Designing a minibinder for a helix-turn-helix regulator

A lone tryptophan sits on a helix of the target, a helix-turn-helix transcriptional regulator from Bacillota. It belongs to a long, largely hydrophobic site, against which a 70-residue minibinder lays its second helix. All structures and binding effects here are computed rather than measured, so they may be mistaken.

The target, possibly one domain of the full protein: MKLADMAVLCHVSPSYFSRIFTKETGENFSVFIPRLKMEWAKQLLETTELSVSQISNDLGFSEPSYFIKTFKKFERITPARYRQIYQR

The starting binder: LKAVKKALKKAKKKLKKEAKKAAKKGPTDRSISTVARAFYLVQVLEVVYIVAVRIEEEEEERRKKKKKNN

Structure prediction before any mutation:
């Protein structure tokens, strides 16, 4: 889900969409998308046995390493460690 | 606005369809992920819809101001 695609859908420039998005939501679109993906990543880690690679692919990350880096950025631990702690 | 509304309606239809499928056959890891992805798309488009409404309001306000100045 890209900023440019949403701007096209709304018939405005990407910069205008980004400004109005931040104004209305309080959060940059570029932060909103990965944050929402991380919320769903946590649910999948807790409730399924899907591999980290499979979860990364399902959430639209091009490589598992990007997913792992992003997840650590938001949650401070790896997806594997998160699952170890919270899966039950 | 109309394009965003159409996309949201389509995403909600897909979510409902995937949720019914999962419920009928019982949840599997794959079906849980498929439903989560569908729900993620709905969540994104709901927020984008709010923004699209605001964009339309600003365009209408500009049109009204332009008419007033004439």
């Amino acid at each position: 889900m890209k900023l440019a695609d949403m701007a096209v859908l709304c018939h405005v420039s990407p910069s205008y969409f980004s400004r109005i998005f931040t104004k209305e939501t309080g959060e940059n679109f570029s932060v909103f998308i990965p944050r929402l993906k991380m919320e769903w990543a946590k649910q999948l880690l807790e409730t399924t046995e899907l591999s980290v690679s499979q979860i990364s692919n399902d959430l639209g990350f091009s490589e598992p390493s990007y997913f792992i880096k992003t997840f650590k950025k938001f949650e401070r631990i790896t997806p594997a460690r998160y699952r170890q702690i919270y899966q039950r | 606005l109309k394009a965003v509304k159409k996309a949201l309606k389509k995403a909600k239809k897909k979510l409902k369809k995937e949720a019914k499928k999962a419920a009928k056959k019982g949840p599997t890891d794959r079906s849980i992920s498929t439903v989560a992805r569908a729900f993620y798309l709905v969540q994104v488009l709901e927020v984008v819809y709010i923004v699209a409404v605001r964009i339309e309001e600003e365009e209408e306000e500009r049109r009204k101001k332009k008419k007033k100045n004439n």

Each round mutates the reference, the best binder so far. Mutations lie in the binder's second helix unless noted.

Round 1. The binder's Ser33 hydrogen-bonds to target Asp58, while its Glu61 has no lasting partner. What do S33V and E61R do?

Prediction: Binding is weaker. Val33 rests against target Asp58 without the hydrogen bond, and contacts with target Leu9 and Tyr16 are lost elsewhere. The missing bond may matter, but neither mutation is tested alone.

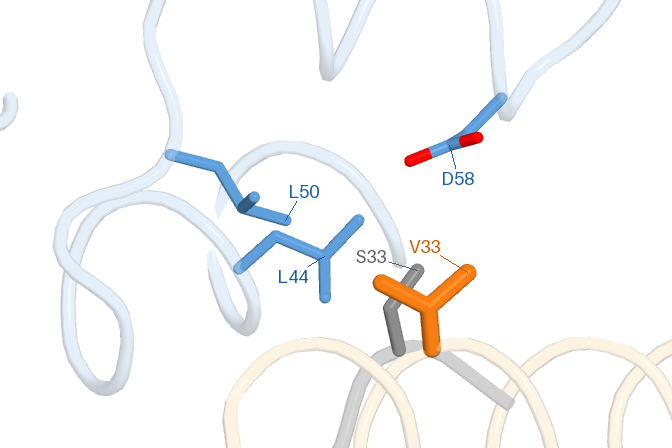
S33V near target Leu44, Leu50 and Asp58, with the old side chain gray, the new one orange and target residues blue. These views use one predicted model apiece and draw its polar contacts as dashes; the text follows the consensus of the predictions, so the two can differ.

Round 2. The binder's Ala36 lies against target Trp40. What if A36F joins S33I and E61R, at the two positions just tried?

Prediction: Affinity falls sharply. No reliable binding arrangement emerges, so contacts cannot show which mutation is responsible.

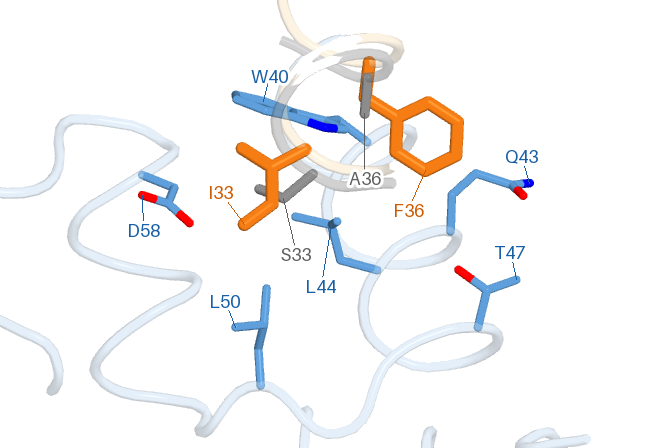
A36F and S33I near target Trp40, Leu44 and Asp58.

Round 3. The binder's Leu45 only grazes target Met6 and Leu9. How does L45D fare?

Prediction: It is strongly deleterious, and the binder's placement becomes uncertain. A charge probably pays heavily for shedding water beside these hydrophobic residues.

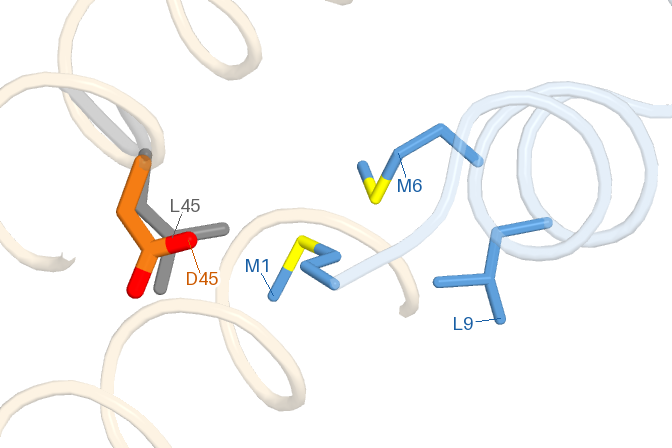
L45D beside target Met1, Met6 and Leu9.

Round 4. The binder's Ala36 touches target Trp40, and its Ala52 brushes target Cys10. What follows from A36M with A52F?

Prediction: Binding is much weaker, with no dependable model of the complex. Phenylalanine may crowd target Cys10, although the methionine could also contribute.

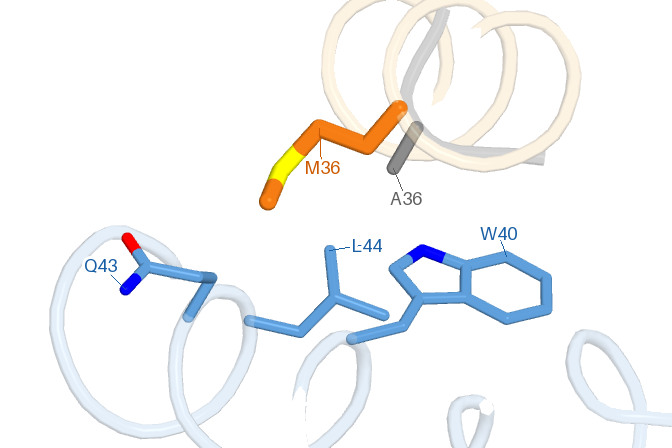
A36M beside target Trp40, Gln43 and Leu44.

Round 5. The binder's Tyr40 lies against target Leu36, Lys37 and Trp40, and its Glu58 hydrogen-bonds to target Tyr16. What about Y40F with E58L?

Prediction: Affinity rises, and this becomes the reference. Phe40 keeps the old contacts and adds target Ile33. Leu58 trades the hydrogen bond for contact with target Ile20, which binder Arg54 leaves. Both side chains plausibly suit their hydrophobic neighbors, but their shares are unknown.

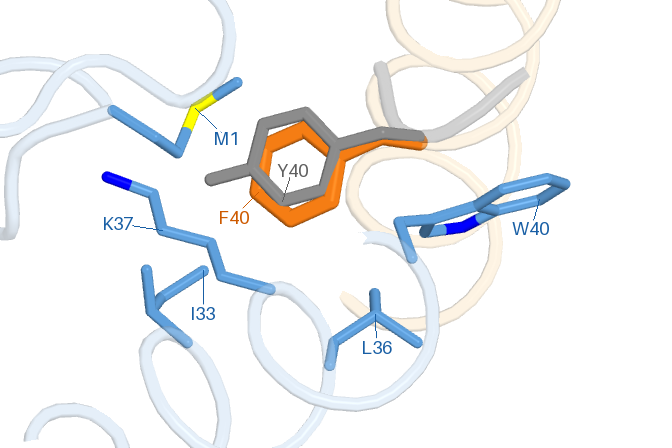
Y40F among target Ile33, Leu36, Lys37 and Trp40.

Round 6. The binder's Arg30 touches target Leu50 and forms a salt bridge with target Asp58. What does R30E do?

Prediction: It is expected to hurt greatly. Glu30 holds no steady contact, though binder Arg54 regains target Ile20. Reversing the charge removes the salt bridge and probably repels the aspartate.

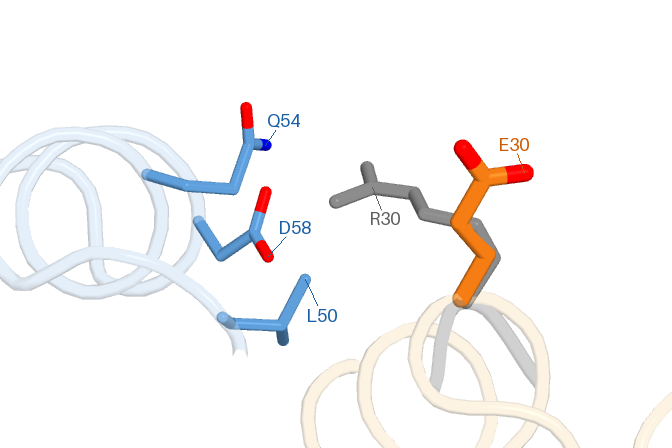
R30E near target Leu50, Gln54 and Asp58.

Round 7. The binder's Glu59 just reaches target Tyr16. How does E59I fare?

Prediction: The mutation is neutral and is not kept. Ile59 finds no lasting partner, suggesting that this position lies outside the working interface.

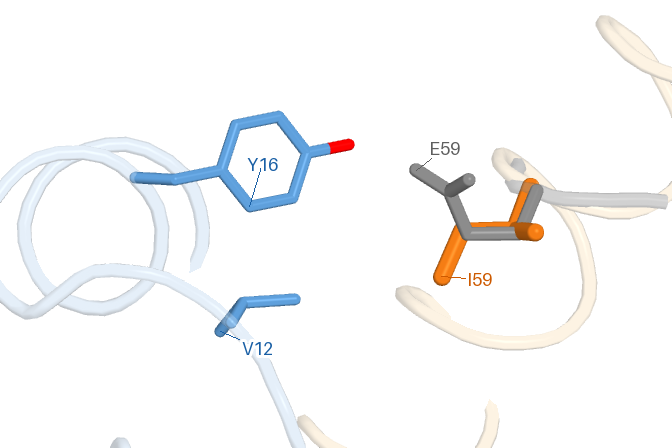
E59I near target Val12 and Tyr16.

Round 8. The binder's Val47 sits against target Phe21 and Phe32. What happens with V47A?

Prediction: Binding is stronger, and the mutation is kept. Ala47 still touches both rings, while binder Arg54 regains target Ile20 and binder Val44 loses target Phe32. Alanine may let the helix settle more comfortably, and it also favors helical structure more than valine does.

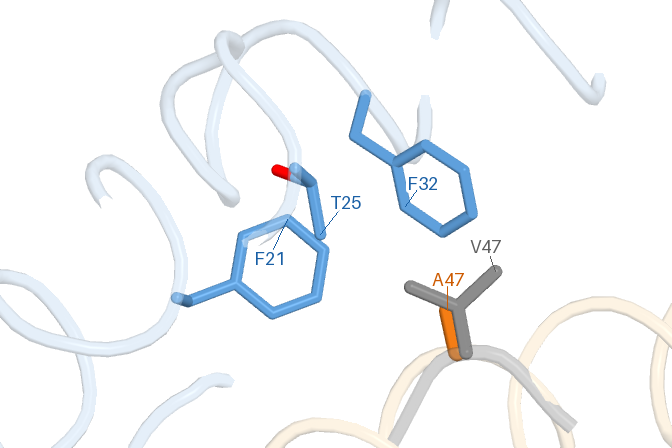
V47A beside target Phe21, Thr25 and Phe32.

Round 9. Ala7, in the binder's first helix, skims target Leu9. The binder's Arg37 and Phe39 touch target Asp58 and Trp40, respectively. What do A7R, R37I and F39K do together?

Prediction: The trio is beneficial and enters the reference. Arg7 settles against target Leu9, Ile37 touches target Asp58 and Leu59, and Lys39 stays on target Trp40. Binder Ser33 also gains target Leu44. Broader packing may explain the gain, though no single mutation can claim it.

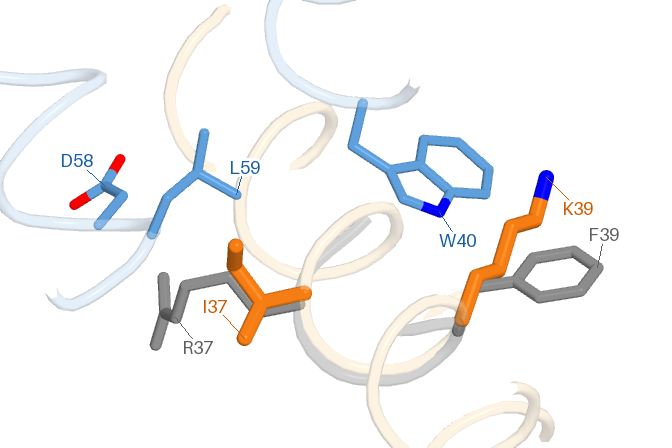
R37I and F39K near target Trp40, Asp58 and Leu59.

Round 10. The binder's Asp29 meets a target loop, touching Thr48 and Leu50 and hydrogen-bonding to the backbone of Glu49. What does D29E do?

Prediction: Affinity falls. Glu29 adds packing against target Glu49 and a hydrogen bond to the backbone of target Leu50, but binder Ser33 loses target Leu44. The longer side chain may nudge the helix out of position.

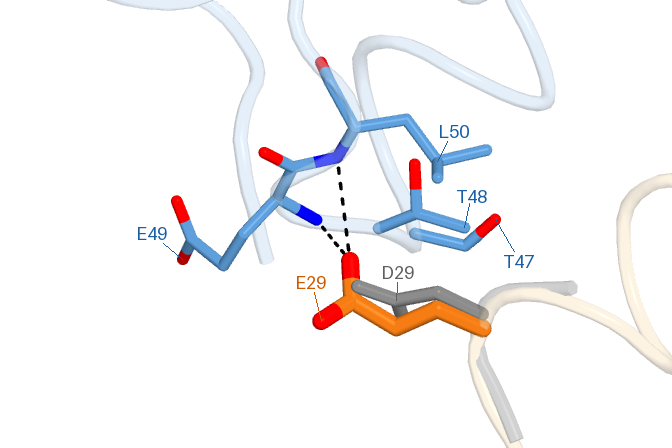
D29E beside target Thr48, Glu49 and Leu50.

Round 11. With binder Asp29 on that loop and binder Leu58 on target Ile20, what comes of D29L and L58W?

Prediction: The pair is expected to hurt badly, leaving no trustworthy placement for the binder. Leucine's side chain cannot hydrogen-bond to the loop, and tryptophan may be too bulky, so either could be responsible.

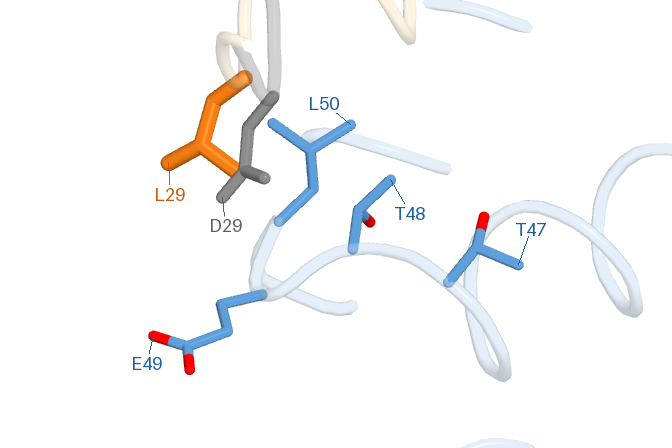
D29L beside target Thr48, Glu49 and Leu50.

Round 12. The binder's Phe40 touches target Ile33, Leu36, Lys37 and Trp40, and its Leu58 touches target Ile20. What if F40Y and L58E restore the starting residues?

Prediction: Binding is about the same, and the reference stands. Tyr40 loses target Ile33, Glu58 again hydrogen-bonds to target Tyr16, and binder Leu45 gains target Met1. The advantage seen in round 5 may depend on the surrounding sequence.

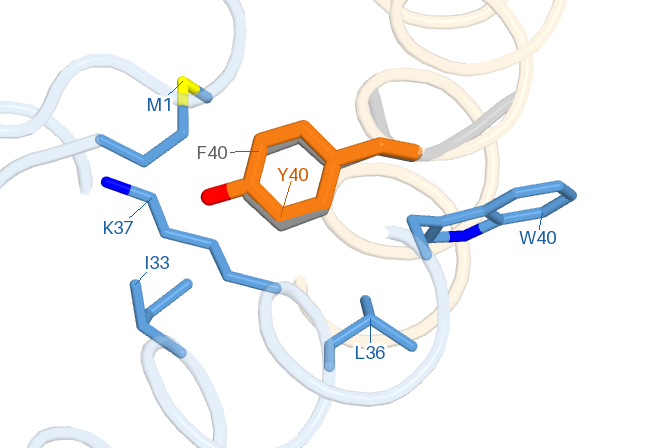
F40Y among target Ile33, Leu36, Lys37 and Trp40.

Round 13. The binder's Ala36 still rests on target Trp40. How does A36Y fare alone?

Prediction: Affinity is essentially unchanged, so alanine stays. Tyr36 reaches target Trp40, Gln43 and Leu44, while binder Ser33 loses that leucine. There appears to be room for a ring, with gains and losses perhaps cancelling.

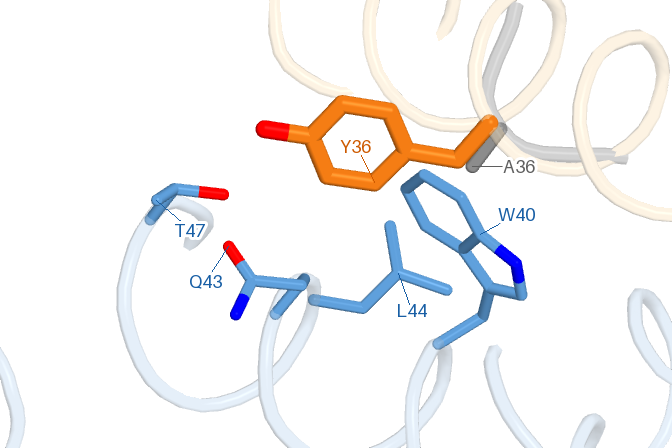
A36Y beside target Trp40, Gln43 and Leu44.

Round 14. What if A36D replaces the same alanine next to target Trp40?

Prediction: Binding is far weaker, and the complex has no reliable arrangement. Since tyrosine fits, the likely problem is charge against a hydrophobic surface rather than size.

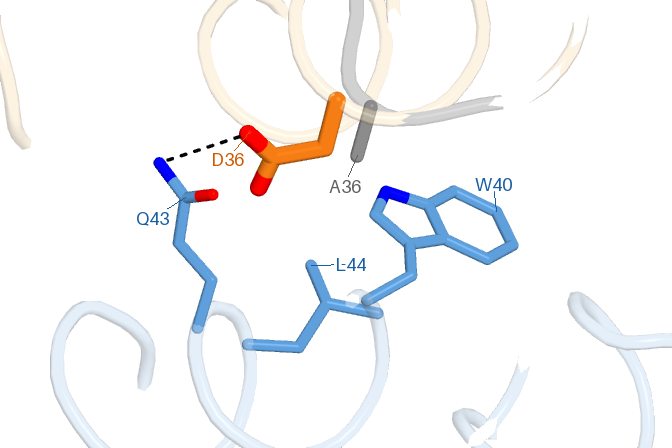
A36D beside target Trp40, Gln43 and Leu44.

Round 15. Like its Ala36, the binder's Gln43 touches target Trp40. It also hydrogen-bonds to that residue and contacts target Leu36, while binder Ala47 meets target Phe21 and Phe32. What do A36I, Q43Y and A47R do?

Prediction: The set is strongly deleterious. Ile36 gains target Leu44, but Tyr43 keeps only target Leu36, and Arg47 only target Phe21. The lost hydrogen bond and a long, charged side chain at a snug position are both plausible causes.

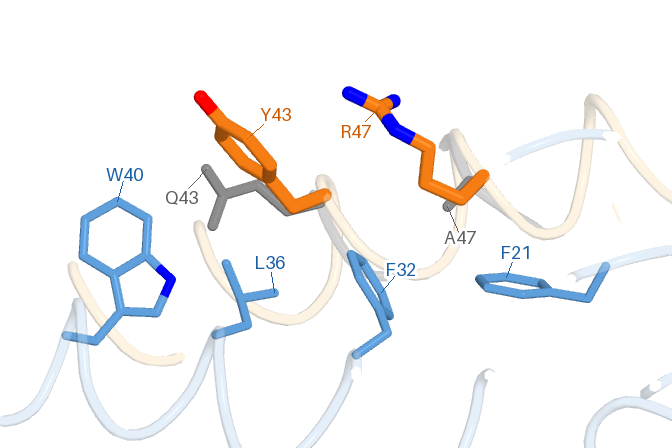
Q43Y and A47R near target Phe21, Phe32, Leu36 and Trp40.

Round 16. The binder's Ile32 leans on target Thr48. What happens with I32F?

Prediction: Affinity falls. Phe32 touches target Leu44, Thr47 and Thr48, but the binder's Ser33 and Ile37 lose target Leu44 and Leu59, respectively. The ring seems to gain its contacts at its neighbors' expense.

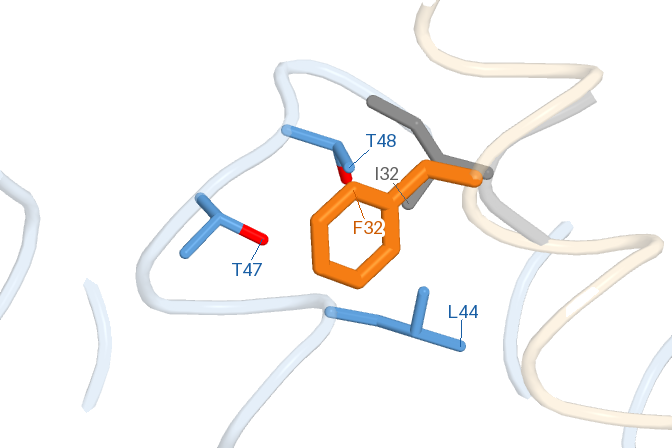
I32F near target Leu44, Thr47 and Thr48.

Round 17. The binder's Gln43 lies against target Leu36 and Trp40, hydrogen-bonding to the latter. What does Q43Y do alone?

Prediction: It is expected to hurt severely. Tyr43 touches target Phe32 and Leu36 but leaves the tryptophan. The binder's Ala36 and Lys39 also stop packing against that ring, though Ala36 gains a backbone hydrogen bond with it, and binder Ala47 loses target Phe21. Glutamine probably helps position this whole stretch.

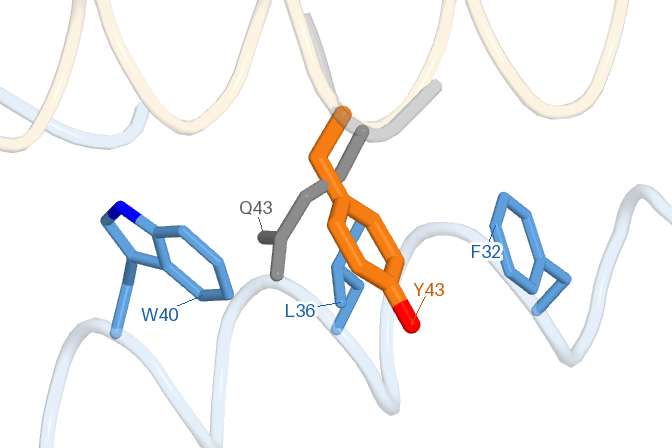
Q43Y near target Phe32, Leu36 and Trp40.

Round 18. The binder's Val48 nestles against target Met6 and Phe17. How does V48A fare?

Prediction: Binding is weaker. Ala48 scarcely reaches either residue, probably leaving a gap that valine fills.

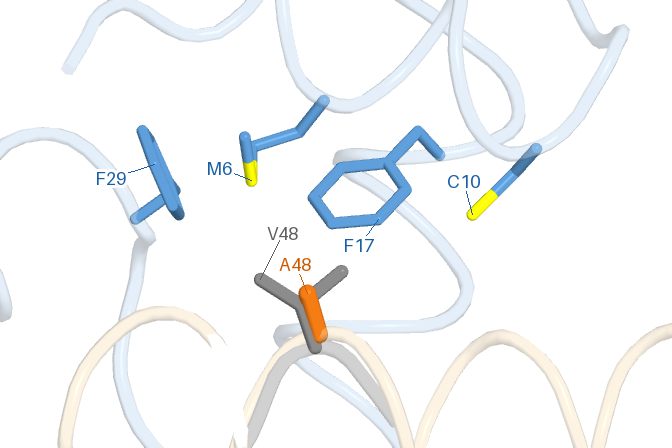
V48A near target Met6, Cys10, Phe17 and Phe29.

The best design is the reference from round 9, carrying A7R, R37I, F39K, Y40F, V47A and E58L. Its predicted binding is far stronger than that of the starting binder, and its interface is modelled with confidence.

The final binder: LKAVKKRLKKAKKKLKKEAKKAAKKGPTDRSISTVAIAKFLVQVLEAVYIVAVRIEELEEERRKKKKKNN

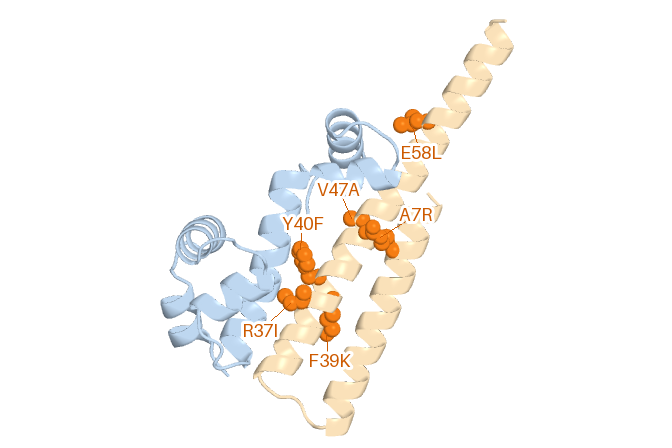
The final complex, with the target pale blue, the binder pale orange and side chains that differ from the start as orange spheres.

The predictions favor a helix with a closely fitted hydrophobic face and a few well-placed polar groups. On the binder, the polar choices are Asp29 for the target loop's backbone, Arg30 and probably Ser33 for target Asp58, and Gln43 for target Trp40.

Along the binder's hydrophobic face, they favor small alanine at 47 but fuller valine at 48, isoleucine over phenylalanine at 32, and either phenylalanine or tyrosine at 40. The binder's Val44, Val51 and Ile55 extend that face, and its Arg54 pairs with target Glu24, though these positions are untested. Binder Arg7, Ile37 and Lys39 are favored as a group.

The predictions argue against negative charge at binder positions 30, 36 and 45, and against tyrosine at 43. They also discourage enlarging binder residues 29 and 32, where extra contacts come with lost packing nearby.